# Tuning a nanobody against an HxlR-type protein

The starting design is a 122-residue nanobody that sets its CDR2 and CDR3 loops against a bacterial HTH hxlR-type domain-containing protein. Every structure and binding effect described here comes from computation, with nothing measured in the lab.

Target sequence: MGKNLPACPVETTLMLISDRWKVLIIRDLLDGTKRFGELKKSVGDISQKVLTANLRSMEECGLLTRKVFPEVPPRVEYTLTETGYSLKPVLDAMMEWGTAYKQKSSN

Starting nanobody: AVQLQASGGGFVQPGGSLRLSCAASGFTFSSYSMGWFRQAPGKEREFVSAIGDSGRYTYYADSVKGRFTISRDNSKNTVYLQMNSLRAEDTATYYCAANEGFTKIERSYDYWGQGTQVTVSS

Backbone model:
């Protein structure tokens, strides 16, 4: 993935956050580390299977890390890498645009 | 073996400055976020500052914002904490730590230094 990036930088960004789930997961991890159940609740109508697949893909792309702590039951936590965190300005821009769009659409 | 060696602590009067260093070995330093934590006697260890693996992003505890500056030099495998305008409440043992995630959360940090003492007193 990292070695065969598209020529267009916008397309490169889309490859990393190609669906709403990845963007919403990043949004919810910007405040810090979360457990699987916390993410499932905050992201909303996402199945366990889909959330698991997205977290795995994001880990493979270097956007977040997964850490297992030896507890009973085991504690599993997800944390953005610096690369994942650096998408914050992109999310901020999406939020600003979406807010304005919703105001126009509600009238 | 992974080593984090903190140094630069000492005795300083209120209002003074110190620069802490933490030299790292045994892992790929440029792939790790670095953090500073501190522990005063009788208190829990608390977050001070963190810096991402490239140095582009940082976190600071509210109590140190504007007074402390974290930085790193990946060519020297070293993270720094410049501490200005020191106060009595900054007295603590300061620990550097390393983790692949960019976080303030103590339990996420995999590797820890032995610490360096900072004492701020008149």
């Amino acid at each position: 993935m990292g070695k065969n990036l598209p020529a267009c930088p916008v397309e490169t960004t889309l490859m990393l956050i190609s669906d709403r789930w990845k963007v919403l997961i990043i949004r919810d991890l910007l405040d810090g580390t979360k457990r699987f159940g916390e993410l499932k609740k905050s992201v909303g109508d996402i199945s366990q299977k889909v959330l698991t697949a997205n977290l795995r893909s994001m880990e493979e792309c270097g956007l977040l890390t997964r850490k297992v702590f030896p507890e009973v039951p085991p504690r599993v936590e997800y944390t953005l890498t610096e690369t994942g965190y650096s998408l914050k300005p992109v999310l901020d821009a999406m939020m600003e645009w979406g807010t304005a769009y919703k105001q126009k659409s509600s009238n | 073996a992974v080593q984090l060696q903190a140094s630069g602590g000492g005795f300083v009067q209120p209002g003074g400055s110190l620069r802490l260093s933490c030299a790292a070995s045994g892992f790929t330093f440029s792939s790790y976020s670095m953090g500073w934590f501190r522990q005063a006697p009788g208190k829990e260890r608390e977050f001070v500052s963190a810096i991402g693996d490239s140095g582009r992003y940082t976190y600071y505890a509210d109590s140190v914002k504007g007074r402390f500056t974290i930085s790193r030099d990946n060519s020297k495998n070293t993270v720094y904490l410049q501490m200005n305008s020191l106060r009595a409440e900054d007295t603590a043992t300061y620990y550097c730590a390393a983790n692949e995630g960019f976080t303030k959360i103590e339990r996420s940090y995999d590797y820890w230094g032995q610490g360096t003492q900072v004492t701020v007193s008149s």

Residues are numbered sequentially along each chain, without an antibody numbering scheme. CDR2 gathers around E82 on a target helix, hydrogen bonding to it through the backbone at D53, S54, R56 and Y57. CDR3 reaches across the neighbouring strands: F102 pairs its backbone with target L80, R107 forms a salt bridge with target E77, and N99, S108 and D110 meet target K67.

## S54Y/G101R

Problem: Binder S54 hydrogen bonds to target E82 through both backbone and side chain, while G101 grazes target T65, T79 and L80. What do larger residues do here?

Solution: The result is a large predicted loss, with no reliable binding pose. A lost serine bond or crowding at 101 could be responsible.

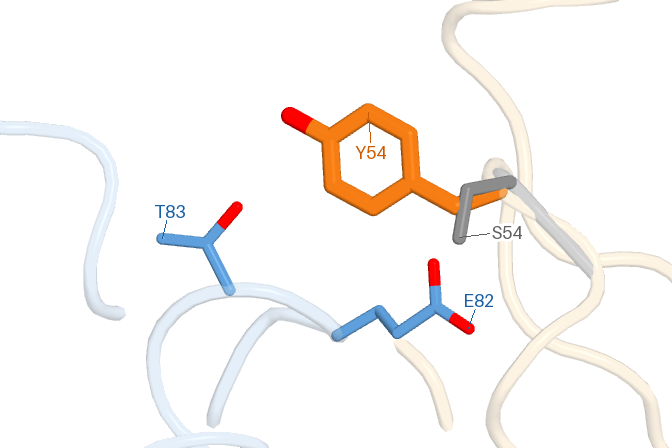
S54Y overlaid on the earlier pose near target E82 and T83, with the old side chain gray, the new one orange and target residues blue. These views use one predicted model apiece and draw its polar contacts as dashes; the discussion ignores those that don't recur across predictions.

## Y59D/G101P

Problem: Binder Y59 lightly touches target L30 and Y85, and G101 lies beside target T65, T79 and L80. How do an acid and a proline fare?

Solution: This candidate is far inferior by the score and cannot be placed with confidence. Aspartate may suit its nonpolar neighbours poorly, or proline may distort CDR3.

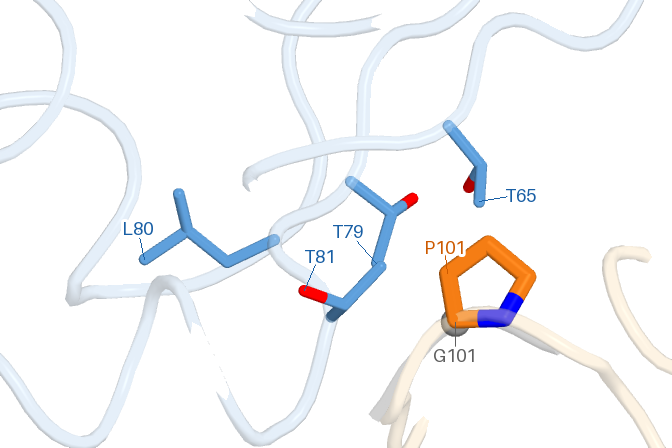
G101P overlaid on the earlier pose beside target T65, T79, L80 and T81.

## Y59F

Problem: Binder Y59 only brushes target L30 and Y85. What happens when it sheds its hydroxyl?

Solution: The mutation is predicted to be helpful and is carried forward. F59 now rests against target Y85, perhaps because a ring with no hydroxyl to keep solvated can settle closer.

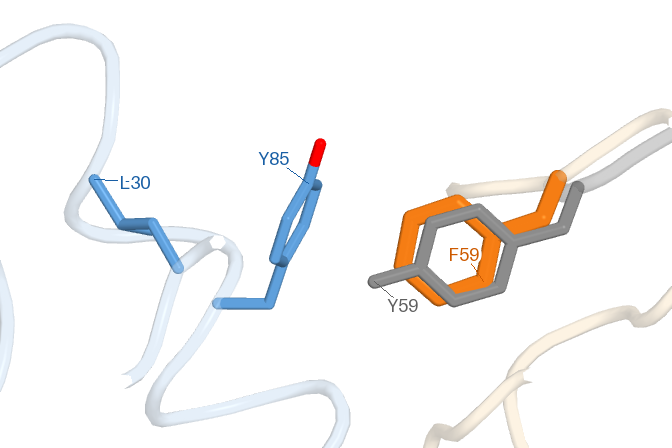
Y59F with target L30 and Y85.

## R107E

Problem: Binder R107 leans on target F69 and forms a salt bridge with target E77, but sits near the target's positive R75. What does reversing its charge do?

Solution: The reversal is expected to hurt. E107 loses the salt bridge and only skims target F69. Pairing with the target's acid seems to matter more than avoiding its arginine.

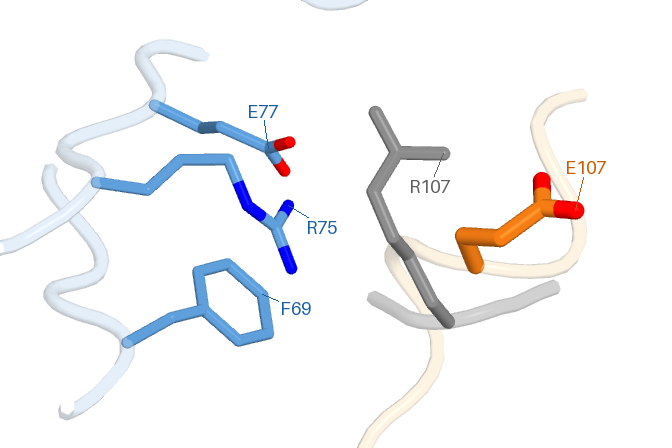
R107E with target F69, R75 and E77.

## Y57L/R107M

Problem: Binder Y57 lies against target E82, Y85 and S86, and R107 engages target F69 and E77. Can nonaromatic hydrophobic side chains serve?

Solution: Together they bring a large predicted loss and leave the pose uncertain. Removing the ring, the salt bridge or both may be the cause.

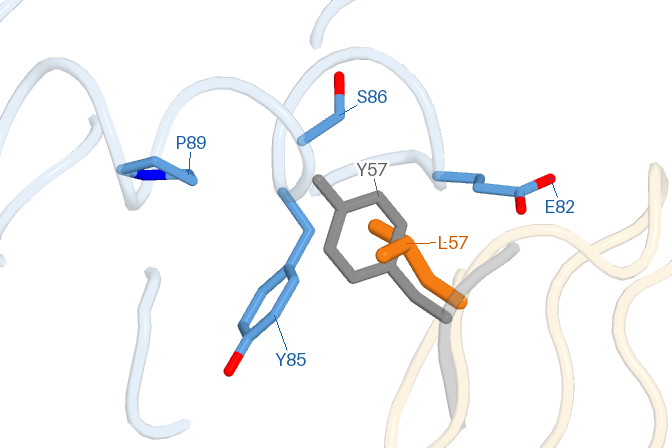
Y57L with target E82, Y85, S86 and P89.

## Y57F/S108L

Problem: Binder Y57 covers target E82, Y85 and S86, while S108 makes a backbone hydrogen bond to target K67. What if both become less polar?

Solution: The candidate is superior by the score and becomes the best design so far. F57 retains the tyrosine's contacts, and L108 keeps the backbone bond while adding packing against target T33 and F69. That extra hydrophobic contact is a plausible reason, though neither mutation is tested alone.

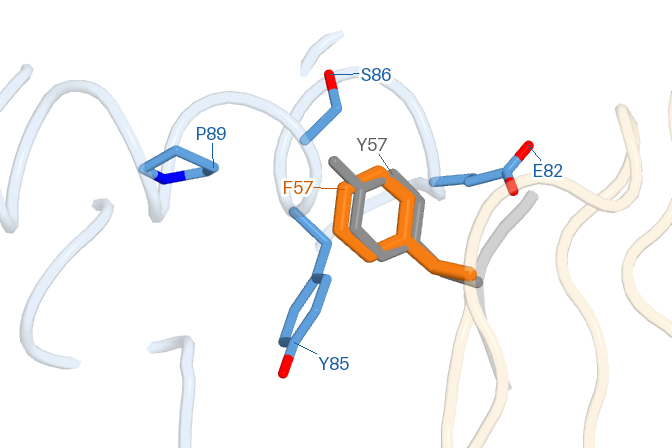
Y57F with target E82, Y85, S86 and P89.

## F57T

Problem: Binder F57 spreads over target E82, Y85 and S86. Can a small, polar threonine take its place?

Solution: This single mutation is predicted to be very harmful, and no dependable pose emerges. Threonine probably cannot cover the helix as a broad ring does, a reading that also fits the earlier leucine candidate.

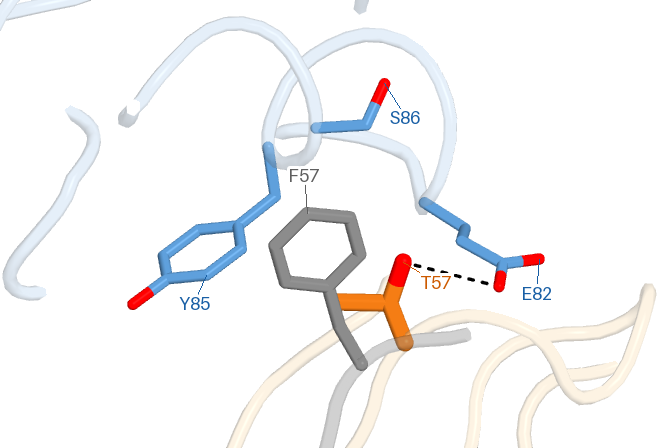
F57T with target E82, Y85 and S86.

## F102H

Problem: Binder F102 pairs its backbone with target L80 and nestles against target T81, E82 and Y85. How does histidine's ring compare?

Solution: It is far inferior by the score, with no trustworthy placement. The site appears to prefer phenyl to a smaller, more polar ring.

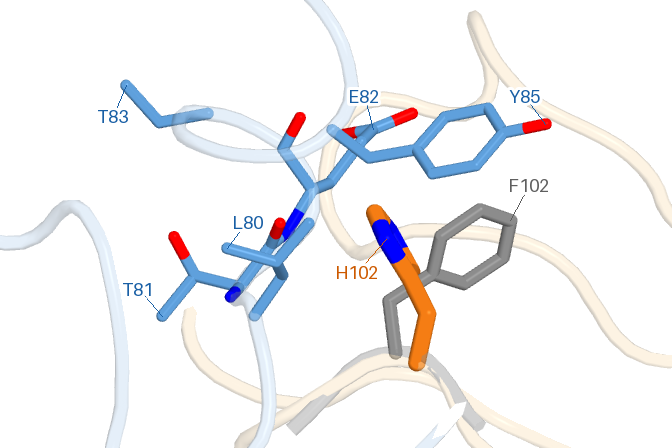
F102H overlaid on the earlier pose near target L80, T81, E82 and Y85.

## G101S/F102M

Problem: Binder G101 skims target T65, T79 and L80, next to where F102 meets target T81, E82 and Y85. What do serine and methionine offer?

Solution: They are expected to hurt badly, and the binding geometry is unresolved. The loop may need glycine's small size and backbone freedom, phenylalanine's flat shape, or both.

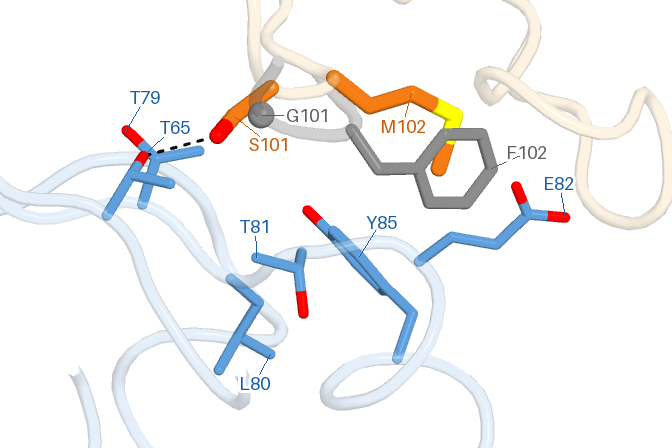
G101S/F102M with target T65, T79, L80, T81, E82 and Y85.

## R107E/L108S

Problem: Binder R107 pairs with target E77 near R75, and L108 presses on target T33 and F69. What follows from a glutamate beside the original serine?

Solution: The outcome is a predicted loss. E107 merely grazes target F69, and S108 keeps only its backbone bond to target K67. R107E is already unfavourable alone, so the cost of removing leucine is unclear.

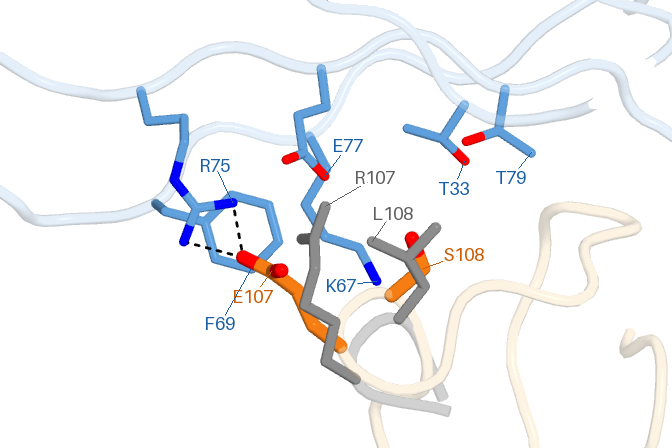
R107E/L108S with target T33, K67, F69, R75 and E77.

## S54R

Problem: Binder S54 holds target E82 with its backbone and hydroxyl. Does a positive arginine change the picture?

Solution: It is predicted to be harmless but no real advance, so serine stays. R54 keeps the backbone bond and loses the side-chain one, while binder G55 gains a backbone bond to target E82. These changes may offset each other, and no salt bridge appears.

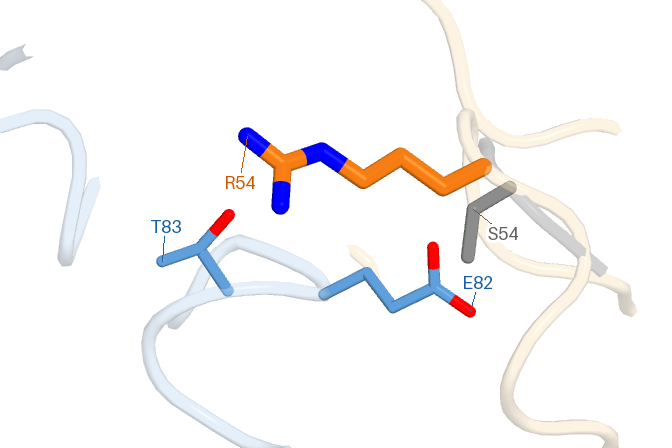
S54R with target E82 and T83.

## D53R/S54Y

Problem: Binder D53 and S54 both hydrogen bond to target E82, although D53 brings a like charge close to it. How do arginine and tyrosine do?

Solution: The predicted loss is large, and the nanobody has no convincing pose. Both candidates containing S54Y fare poorly, which casts suspicion on that tyrosine, but each carries a second mutation.

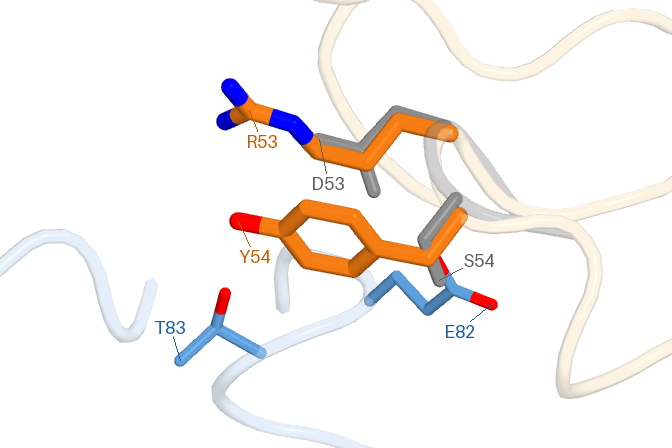
D53R/S54Y with target E82 and T83.

## E100K/R107Y

Problem: Binder E100 has marginal contact with target T65 and T81, and R107 forms its salt bridge with target E77 near R75. What comes of a lysine and a tyrosine?

Solution: The pair gives a predicted gain, and both mutations are kept. Y107 lies against target F69 and E77 and hydrogen bonds to the latter, while K100 stays peripheral. Tyrosine may satisfy the acid without repelling target R75, though the charge reversal at 100 could also contribute.

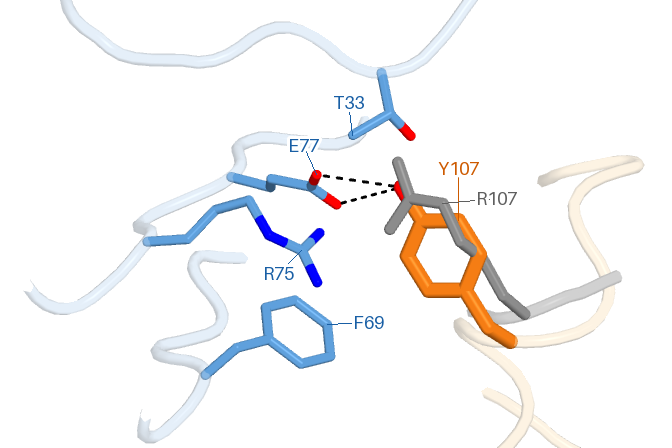
R107Y with target T33, F69, R75 and E77.

## R56H/N99D

Problem: Binder R56 makes a backbone hydrogen bond to target E82, and N99 hydrogen bonds to target K67. What do histidine and aspartate change?

Solution: They are expected to help, and both join the best design so far. H56 preserves the backbone bond, and D99 forms a salt bridge with target K67. The new charge pair is the likelier explanation, although the two effects are not separated.

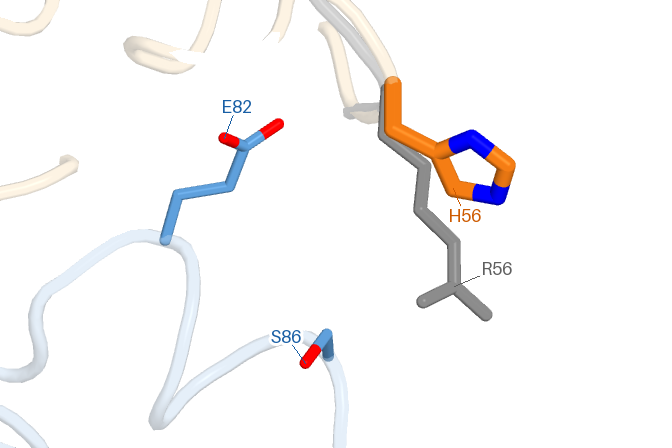
R56H with target E82 and S86.

## D53Y

Problem: Binder D53 bonds to target E82 through its backbone, leaving two negative charges close together. How does a neutral tyrosine compare?

Solution: It is inferior by the score. Y53 keeps the backbone bond, rests on target E82 and hydrogen bonds to both the backbone and side chain of target T83. These contacts do not explain the loss.

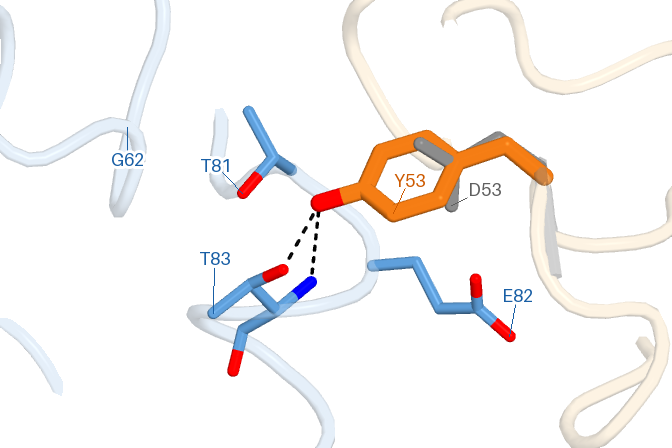
D53Y with target G62, T81, E82 and T83.

## K100E/F102Y

Problem: Binder K100 brushes target T65 and T81, while F102 fits against target T81, E82 and Y85. What if glutamate returns and the ring gains a hydroxyl?

Solution: The combination is predicted to be very harmful, with no reliable pose. Earlier designs accommodate E100, so the added hydroxyl is the stronger suspect, perhaps for lack of room.

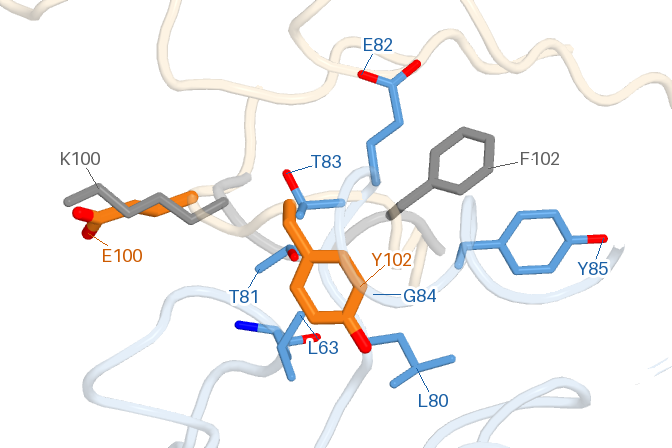
K100E/F102Y overlaid on the earlier pose near target L63, L80, T81, E82 and Y85.

## D99N/K100R

Problem: Binder D99 forms a salt bridge with target K67, and K100 lightly touches target T65 and T81. How do asparagine and arginine fare?

Solution: This is a predicted loss. N99 returns to a hydrogen bond with target K67, R100 stays peripheral, and binder I105 loses its packing against target T33. The result fits a useful charge pair at 99, but the lost packing may matter too.

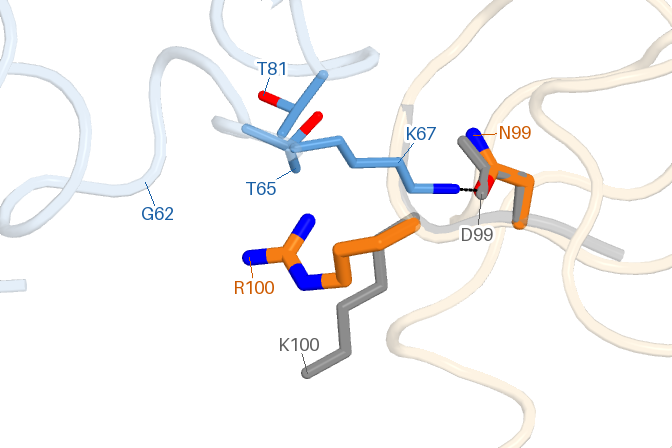
D99N/K100R with target G62, T65, K67 and T81.

## D99I/T103N

Problem: Binder D99 pairs with target K67, while T103 now only grazes target T79. What is the effect of isoleucine and asparagine?

Solution: The candidate is far inferior by the score, and its placement is uncertain. Isoleucine offers the target's lysine no polar partner, a plausible cause, though T103N may share responsibility.

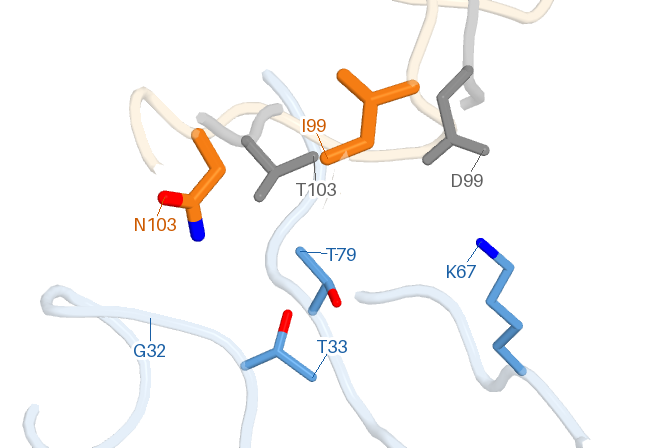
D99I/T103N with target G32, T33, K67 and T79.

## The resulting design

The best design overall carries R56H/Y57F/Y59F/N99D/E100K/R107Y/S108L. It is far superior to the start by the score, and its interface is predicted with confidence.

Final nanobody: AVQLQASGGGFVQPGGSLRLSCAASGFTFSSYSMGWFRQAPGKEREFVSAIGDSGHFTFYADSVKGRFTISRDNSKNTVYLQMNSLRAEDTATYYCAADKGFTKIEYLYDYWGQGTQVTVSS

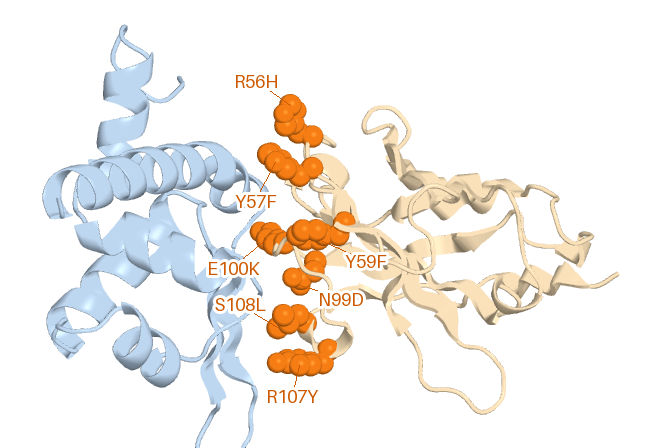
The whole final complex, with the target pale blue, the binder pale orange and side chains that differ from the start as orange spheres.

## What this target wants from a binder

At the target helix bearing E82, Y85 and S86, the predictions favor phenylalanines at binder positions 57, 59 and 102. Position 57 accepts tyrosine too, but candidates without its ring fare very poorly. So does every candidate that replaces F102 or G101, although the glycine is never changed alone.

Target E82 is held mainly by the CDR2 backbone at positions 53, 54, 56 and 57. The predictions favor keeping binder D53 despite its like charge, and find no advantage in arginine at 54. Tyrosine at 53 or 54 appears only in inferior candidates, even when it adds contacts.

Across the strands, the favored binder meets target K67 with acids at 99 and 110. It offers target F69 and E77 a tyrosine at 107, which can both pack and hydrogen bond, and covers target T33 with hydrophobic side chains at 105 and 108. The predictions argue against an acid at 107 and, more tentatively, against giving up the acid at 99.